# Mutating a nanobody against a Streptomyces MazG-like protein

The target is a MazG-like family protein from an unclassified Streptomyces, and the sequence used here may be a single domain of it.

Target sequence: MDNVWKTIGALAARFDEHDRERGVEPQESMTLQILKIGEEFGEAAQAVIGAKGTNPRKGHSHTWSDVESEVADVIVTAMVALARMRPDAPAFFAEHLREKSERFL

Starting nanobody: EVQLLESGGGEVQPGGSLRLSCAASGFTFSYYWMSWYRQAPGKQREWVSVINPFDSTAYAESVKGRFTISRDNAKNTLYLQMSSLRAEDTAVYYCAKSLGARIGSEDYWGQGTLVTVKP

Computed backbone of the complex, before any changes:
Amino acid sequence: MDNVWKTIGALAARFDEHDRERGVEPQESMTLQILKIGEEFGEAAQAVIGAKGTNPRKGHSHTWSDVESEVADVIVTAMVALARMRPDAPAFFAEHLREKSERFL
Amino acid sequence: EVQLLESGGGEVQPGGSLRLSCAASGFTFSYYWMSWYRQAPGKQREWVSVINPFDSTAYAESVKGRFTISRDNAKNTLYLQMSSLRAEDTAVYYCAKSLGARIGSEDYWGQGTLVTVKP
């Protein structure tokens, strides 16, 4: 898990650098990052529709493998958001997961 | 053109307190993660603390509960409040400008300010 968070942190730093180069203020960068989670969720929904073939004009435009990839993209995008918000994102997430698991397991 | 100037170092007795300052110029201070590092004689430079643009912070285990990082974006100044100082805190303390959360993403360093905790 630490290698995953190290990679996520590197991506977060690159996105911060990119936004600074374009003059984007940090609060706006974070707002856009949160909206990107919503965009990735929309892509996962589109992939489900396409995998089930529910659009009679398009048929099966996606595979279930595409759905899995889009779910992974949602996870990556959310982890990047957390790393951009907190220097201790890995520890914060681990404690959050522990607390949540106590309620449901 | 980036400049980071540390100040506030000096001699102090064990258990004492000091506040370090880092005056920043040449970049949009409020946009950057800022860090403190330190280097004891003969040792490698080690990370001490970080603060991001949202005032979220983290600390090395060796200083948790004793040191507090803060920033004043209106004054372009980073601070390190040190308390309960120990002999092992003796080091040159450096202010660093970071590109983000990743350790080792610092792209500029100050010249340092010496803190000596007398035995």
């Amino acid at each position: 898990m630490d290698n995953v968070w190290k990679t996520i942190g590197a991506l977060a730093a690159r996105f911060d650098e990119h936004d600074r180069e374009r003059g984007v203020e940090p609060q706006e960068s974070m707002t856009l990052q949160i909206l990107k989670i919503g965009e990735e969720f929309g892509e996962a929904a589109q992939a489900v529709i396409g995998a089930k073939g529910t659009n009679p004009r398009k048929g099966h435009s996606h595979t279930w493998s595409d759905v899995e990839s889009e779910v992974a993209d949602v996870i990556v995008t959310a982890m990047v958001a957390l790393a951009r918000m907190r220097p201790d994102a890995p520890a914060f997430f681990a404690e959050h997961l522990r607390e949540k698991s106590e309620r449901f397991l | 053109e980036v400049q980071l100037l540390e100040s506030g170092g000096g001699e102090v007795q064990p258990g004492g307190s000091l506040r370090l300052s880092c005056a920043a110029s040449g970049f949009t201070f409020s946009y950057y993660w800022m860090s403190w590092y330190r280097q004891a004689p003969g040792k490698q430079r080690e990370w001490v603390s970080v603060i991001n643009p949202f005032d979220s912070t983290a600390y090395a285990e060796s200083v948790k509960g004793r040191f507090t990082i803060s920033r004043d974006n209106a004054k372009n100044t980073l601070y390190l409040q040190m308390s309960s100082l120990r002999a092992e805190d003796t080091a040159v303390y450096y202010c660093a400008k970071s590109l983000g959360a990743r350790i080792g993403s610092e792209d500029y360093w100050g010249q340092g300010t010496l803190v000596t905790v007398k035995p």

The site takes in the target's helical surface from Lys6 to Arg20, the loop from Gly23 to Glu25, and Pro26, Gln27 and Met30 on the next helix. Another patch runs from Ala83 to Asp88, where a helix gives way to a loop. Residues are numbered sequentially along each chain, without an antibody numbering scheme. Every structure and outcome here is predicted, and none comes from measurement.

At the start, binder Tyr31 and Tyr32 in CDR1 lie against target Arg20, while binder Pro53 and Phe54 in CDR2 meet target Pro26. The binder's Trp33, Val50 and Ala58 gather around target Pro87, and its Asn52 hydrogen-bonds to the backbone of target Met85. In CDR3, the Leu99 backbone bonds to target Arg20, and Arg102 rests on target Ala10. Each candidate is made from the best design so far, called the template, and compared with it.

1. S30F/F54M in the binder: likely a poorer binder than the template. In CDR1, Ser30 only grazes target Pro26, whereas Phe30 lies against both Glu25 and Pro26. In CDR2, Met54 keeps the old ring's contacts with target Pro26 and Gln27 but loses Met30. Binder Ser56 gains a hydrogen bond to the target's Met85 backbone, while binder Tyr31 and Arg102 let go of target Glu25 and Ala10, respectively. The losses may outweigh the gains, though neither mutation can be blamed alone.

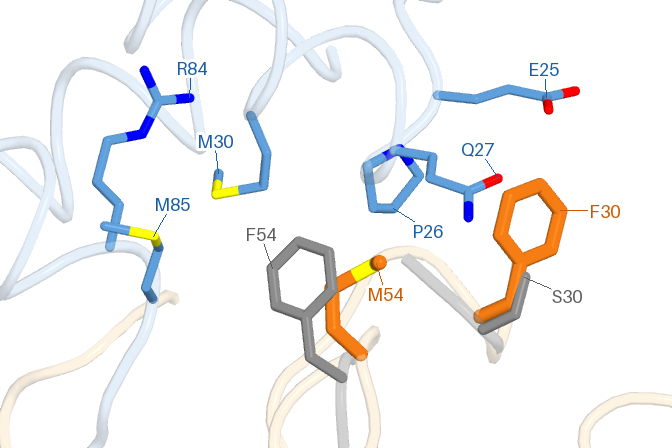
S30F/F54M near target Glu25, Pro26, Gln27 and Met30, with old side chains in gray, new ones in orange and target residues in blue. In every panel, a dashed line is a polar contact in that particular model; some don't hold up in repeat predictions, and the text doesn't count them.

2. The Y31G/F54I candidate should bind the target far less tightly than the template. Binder Tyr31 covers target Arg20, Glu25 and Pro26, while glycine offers only a backbone hydrogen bond to Arg20. Ile54 meets the same target residues as Phe54. Elsewhere, binder Trp33 gains a hydrogen bond to target Asp16, and binder Arg102 leaves target Ala10. The missing tyrosine ring is a plausible cause, although the isoleucine may contribute.

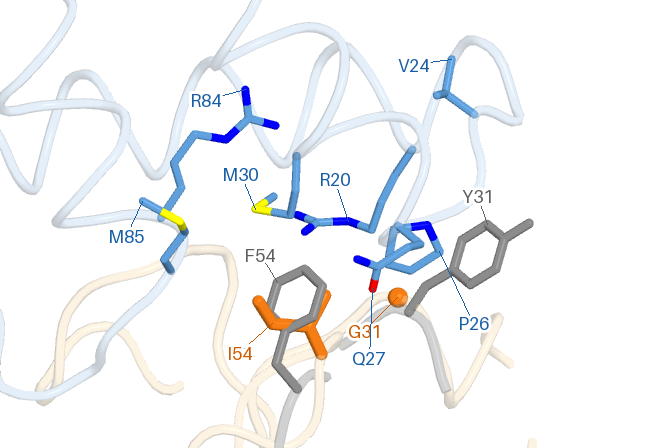
Y31G/F54I with target Arg20, Val24, Pro26, Gln27 and Met30.

3. When Y31K is introduced into the template, predicted binding declines sharply. The nanobody can no longer be placed reliably on the target, so there are no new contacts to read. A flexible, positively charged lysine probably substitutes poorly for a flat ring lying against target Pro26 and the likewise positive Arg20.

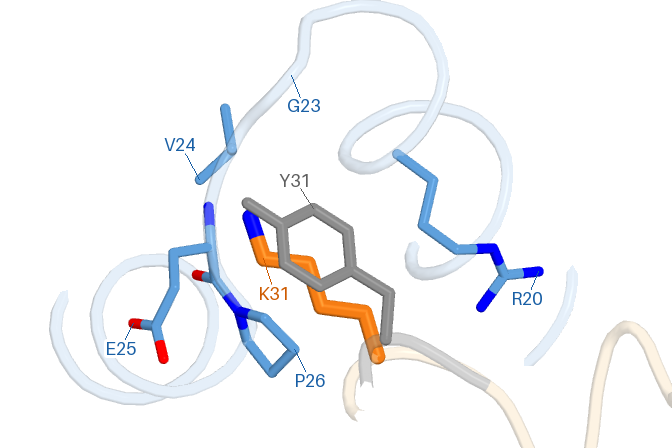
Y31K laid onto the template's pose, beside target Arg20 and Gly23 through Pro26.

4. P53T in the binder: likely a better binder than the template. This CDR2 residue rests on target Pro26 both before and after, so the contacts do not explain the gain. Threonine may let the loop settle more comfortably by removing proline's backbone constraint. P53T is carried forward into the new template.

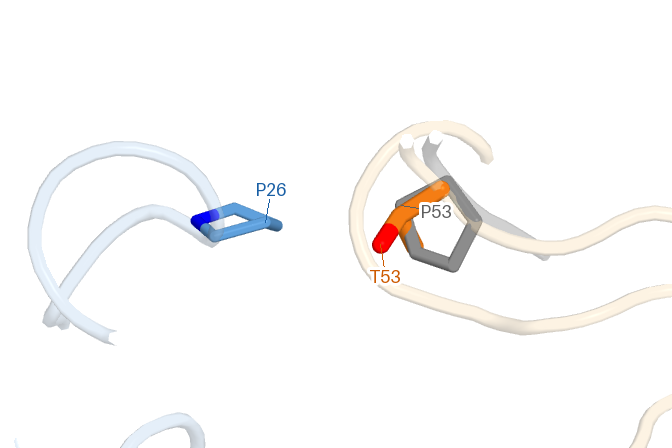
P53T beside target Pro26.

5. The W33K/F54M candidate should bind much more weakly than the template. In the template, binder Trp33 lies against target Pro87, and binder Phe54 spans target Pro26, Gln27 and Met30. With both rings replaced by flexible chains, no dependable binding arrangement emerges. Weakening the packing at both target prolines could explain this, but the two effects cannot be separated.

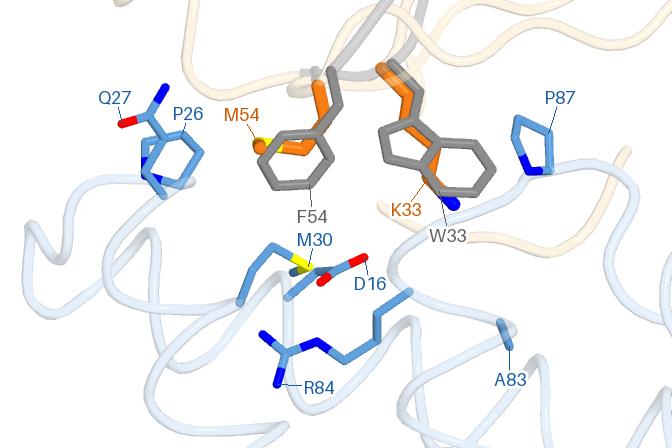
W33K/F54M with target Asp16, Pro26, Gln27, Met30 and Pro87.

6. With Y31N/D55G in the template, modelled binding falls steeply. Binder Tyr31 now covers target Arg20, Val24, Glu25 and Pro26 and bonds to Arg20 through its backbone, whereas Asp55 in CDR2 has no consistent partner. The candidate's placement is uncertain. A small, polar asparagine probably cannot replace the ring's broad surface, and glycine may also loosen CDR2.

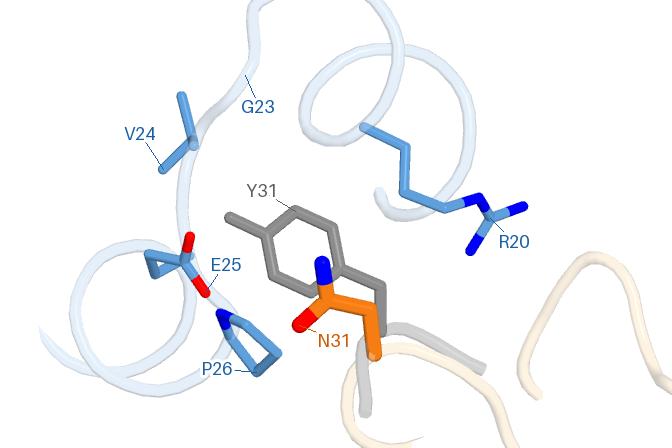
Y31N with target Arg20, Val24, Glu25 and Pro26.

7. S56L in the binder: likely a far poorer binder than the template. Ser56 in CDR2 only brushes target Met85, Arg86 and Pro87, yet leucine here leaves the complex without a trustworthy structure. Its branched side chain may fit awkwardly at this edge, although there are no new contacts to confirm that. Even a lightly engaged position can be sensitive to mutation.

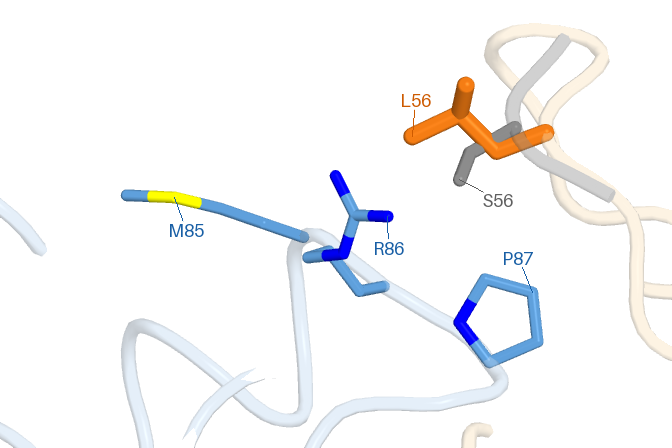
S56L beside target Met85, Arg86 and Pro87.

8. The S30T/S56G candidate should hold the target less tightly than the template. Binder Thr30 grazes target Pro26 just as serine does. Gly56 keeps a faint contact with target Pro87 but none with Met85 or Arg86, while binder Asn52 gains packing against Pro87. These small shifts do not clearly account for the decline, though extra loop flexibility from glycine is one possibility.

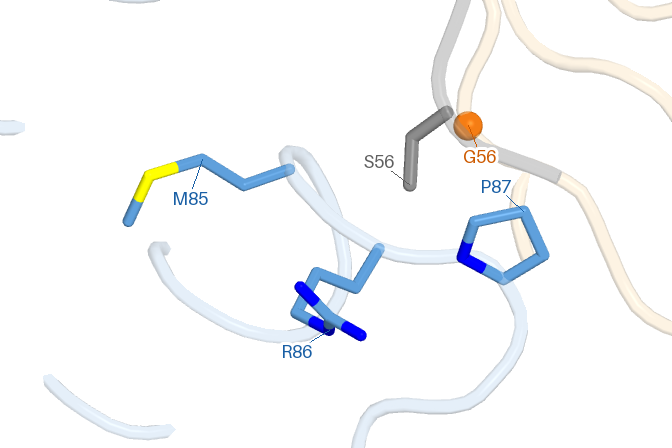
S56G with target Met85, Arg86 and Pro87.

9. When S30A/Y31W is introduced, predicted binding improves over the template. Binder Ala30, like serine, only skims target Pro26. Trp31 keeps the backbone hydrogen bond to target Arg20 and all of tyrosine's packing partners, and it also reaches target Gly23. The larger indole ring probably covers this loop more fully, though a contribution from alanine cannot be excluded. Both mutations join P53T in the template.

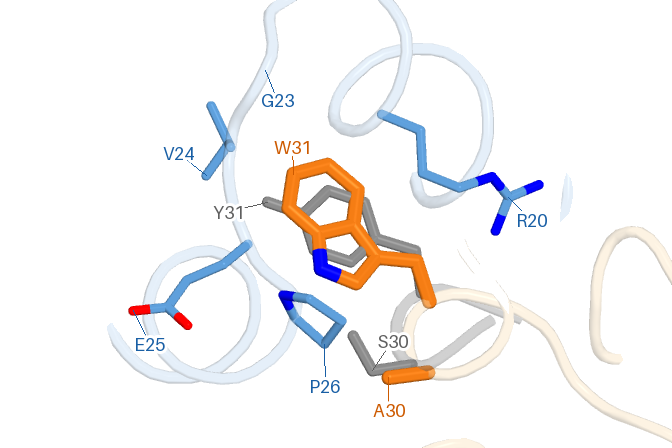
S30A/Y31W with target Arg20, Gly23, Val24, Glu25 and Pro26.

10. W31M in the binder: likely a much weaker binder than the template. Methionine still touches target Arg20 and Pro26, but the backbone hydrogen bond and the contacts from Gly23 to Glu25 disappear. In CDR3, Ala101 and Ile103 also lose their packing against target Gly9 and Lys6, respectively. Hydrophobic character alone seems insufficient at position 31, where a broad ring may help seat the whole nanobody.

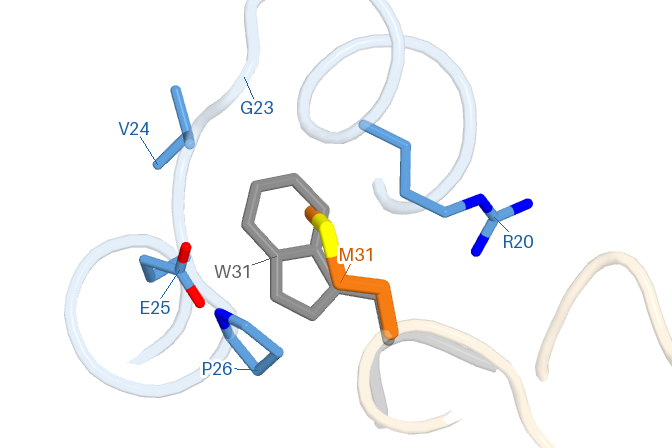
W31M beside target Arg20 and Gly23 through Pro26.

11. The A58W/R102T candidate should bind far less tightly than the template. Trp58 in CDR2 adds target Arg86 to alanine's contact with Pro87. In CDR3, Arg102 has a backbone-to-backbone hydrogen bond with target Gly9 and rests on Ala10, whereas Thr102 merely grazes Gly9. The nanobody shifts, bringing its Trp33 against target Met85 and Arg86 and its Ile103 against Pro87. Meanwhile binder Trp31 loses target Val24, binder Val50 loses Pro87, and binder Asn52 loses its bond to Met85. The new contacts apparently fail to repay the disruption, which either mutation could cause.

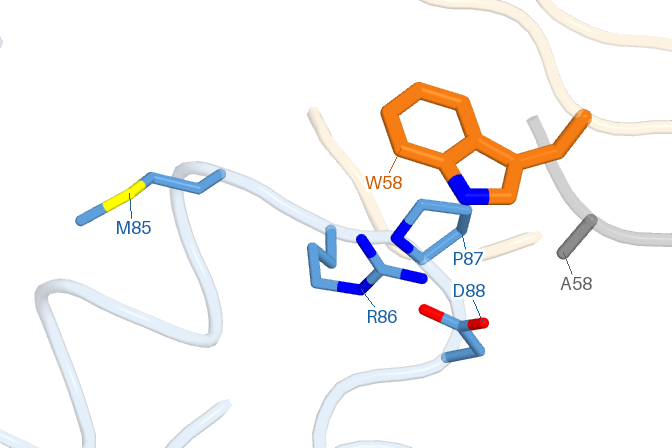
A58W with target Met85, Arg86, Pro87 and Asp88.

12. When W31T/S56F enters the template, computed binding drops severely. No reliable arrangement of the two proteins is found. Threonine is probably too small to span target Arg20 and Gly23 through Pro26 as tryptophan does, and phenylalanine may crowd the edge near target Pro87 that serine only brushes. Either or both could be responsible.

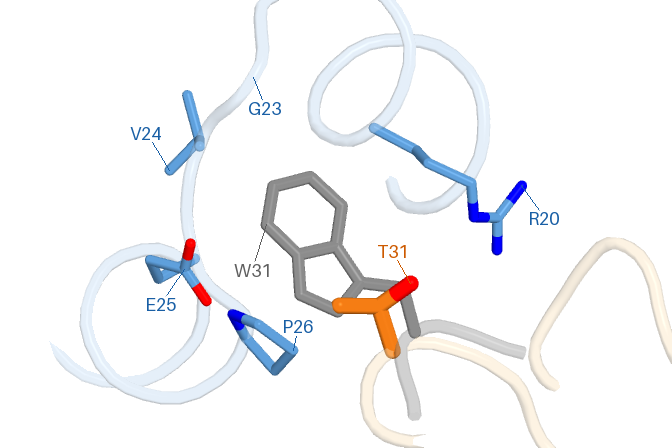
W31T with target Arg20 and Gly23 through Pro26.

13. T57V/L99Y in the binder: likely far poorer at binding than the template. In CDR2, Val57 keeps threonine's light touch on target Pro87 but not on Asp88. In CDR3, Tyr99 preserves the backbone hydrogen bond to target Arg20. Further along that loop, Ala101 trades target Gly9 for Ala12, and Ile103 leaves target Lys6. This suggests an unfavorable resettling of CDR3, although the cost cannot be assigned to tyrosine alone.

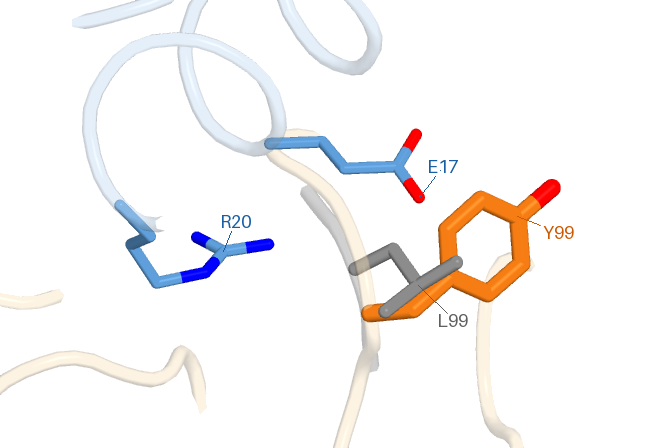
L99Y beside target Glu17 and Arg20.

14. The S56M candidate should bind about as well as the template. Methionine packs against target Arg86 and Pro87, where serine makes only glancing contact, but this brings no evident benefit and the template keeps Ser56. The contrast with leucine suggests that an unbranched, flexible chain is easier to accommodate here, with the caveat that the two mutations are made in different templates.

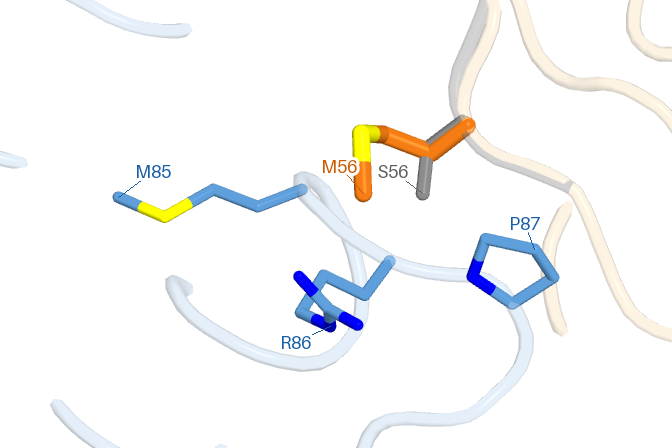
S56M beside target Met85, Arg86 and Pro87.

15. With N52F/G100L introduced, binding is expected to fall far below the template's. The candidate has no convincing position on the target. Phenylalanine cannot reproduce the side-chain hydrogen bond from binder Asn52 to the backbone of target Met85. Leucine adds bulk in CDR3 where Gly100 skims target Ala13 and Asp16, and it may hold the loop away from that helix. Their separate costs are unknown.

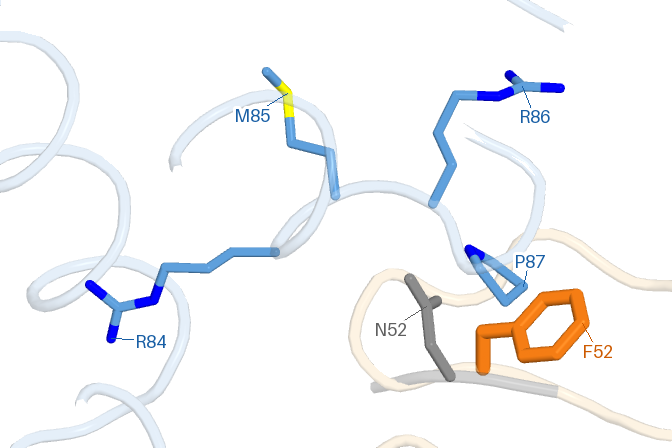
N52F with target Arg84, Met85, Arg86 and Pro87.

16. W31H in the binder: likely a weaker binder than the template. Histidine keeps the backbone hydrogen bond to target Arg20, lies against Arg20 and Pro26, and adds a hydrogen bond to Glu25. It gives up tryptophan's packing across target Gly23 to Glu25, which the new bond apparently cannot replace. The decline is milder than with methionine, consistent with a preference for a flat ring.

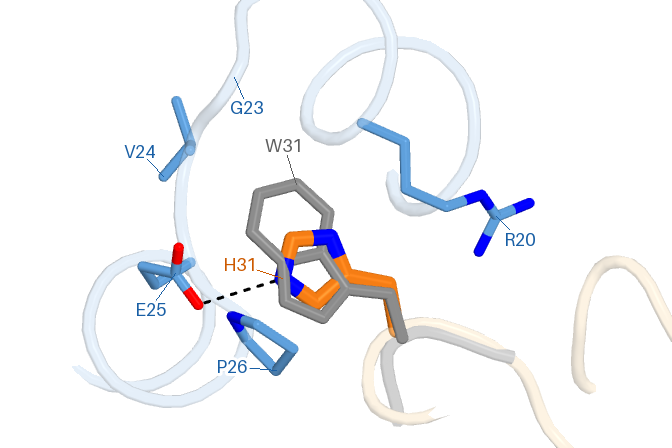
W31H with target Arg20, Gly23, Val24, Glu25 and Pro26.

17. The F54P/L99P candidate should bind much less tightly than the template. Its placement is too uncertain to show contacts. Pro54 removes the ring that covers target Pro26, Gln27 and Met30, while Pro99 constrains the stretch of binder backbone that bonds to target Arg20. Proline restricts backbone angles and lacks an amide hydrogen, so either loop could be distorted.

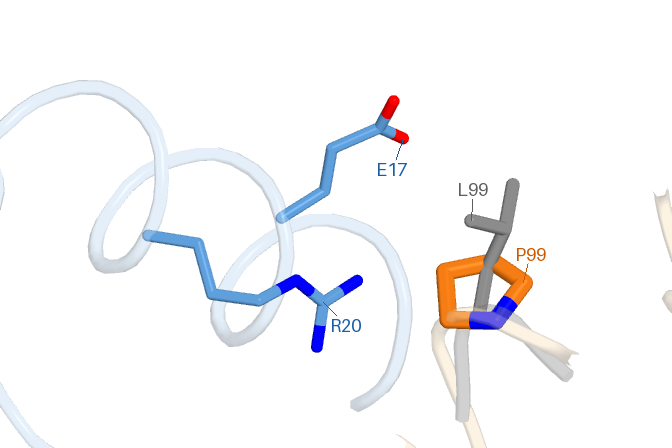
L99P laid onto the template's pose, beside target Glu17 and Arg20.

The best design overall is candidate 9, which carries S30A/Y31W/P53T. It is predicted to bind far better than the starting nanobody, with moderate confidence in the modelled interface.

Final nanobody: EVQLLESGGGEVQPGGSLRLSCAASGFTFAWYWMSWYRQAPGKQREWVSVINTFDSTAYAESVKGRFTISRDNAKNTLYLQMSSLRAEDTAVYYCAKSLGARIGSEDYWGQGTLVTVKP

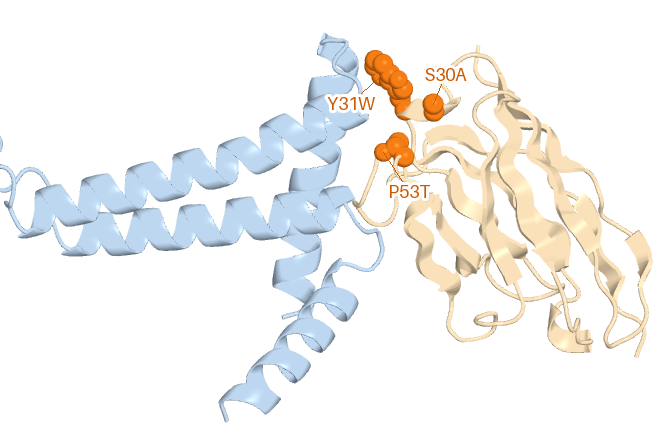
The final complex, with the target in pale blue, the binder in pale orange and the side chains changed by S30A/Y31W/P53T as orange spheres.

The predictions favor a broad aromatic side chain at binder position 31, spread over target Arg20 and Gly23 through Pro26. Tryptophan, introduced together with Ala30, fares best. Threonine is preferred to proline at binder position 53. The favored design also keeps Phe54 against target Pro26, Gln27 and Met30, surrounds target Pro87 with its nonpolar Trp33, Val50 and small Ala58, and uses polar Asn52 to bond to the target's Met85 backbone. Its CDR3 lies along the target helix, with backbone hydrogen bonds from Leu99 and Arg102 and packing from Ala101 and Ile103. Support for these retained residues is less direct, since they are mutated only in pairs or not at all.

The predictions disfavor smaller or flexible side chains at binder position 31 and leucine at 56, where serine suffices and methionine is tolerated. The paired mutations also argue for caution about removing the rings at 33 and 54, adding bulk at 52, 58, 99 or 100, and placing proline at 54 or 99. Against this target, a new contact is seldom predicted to help when it comes at the expense of established ones.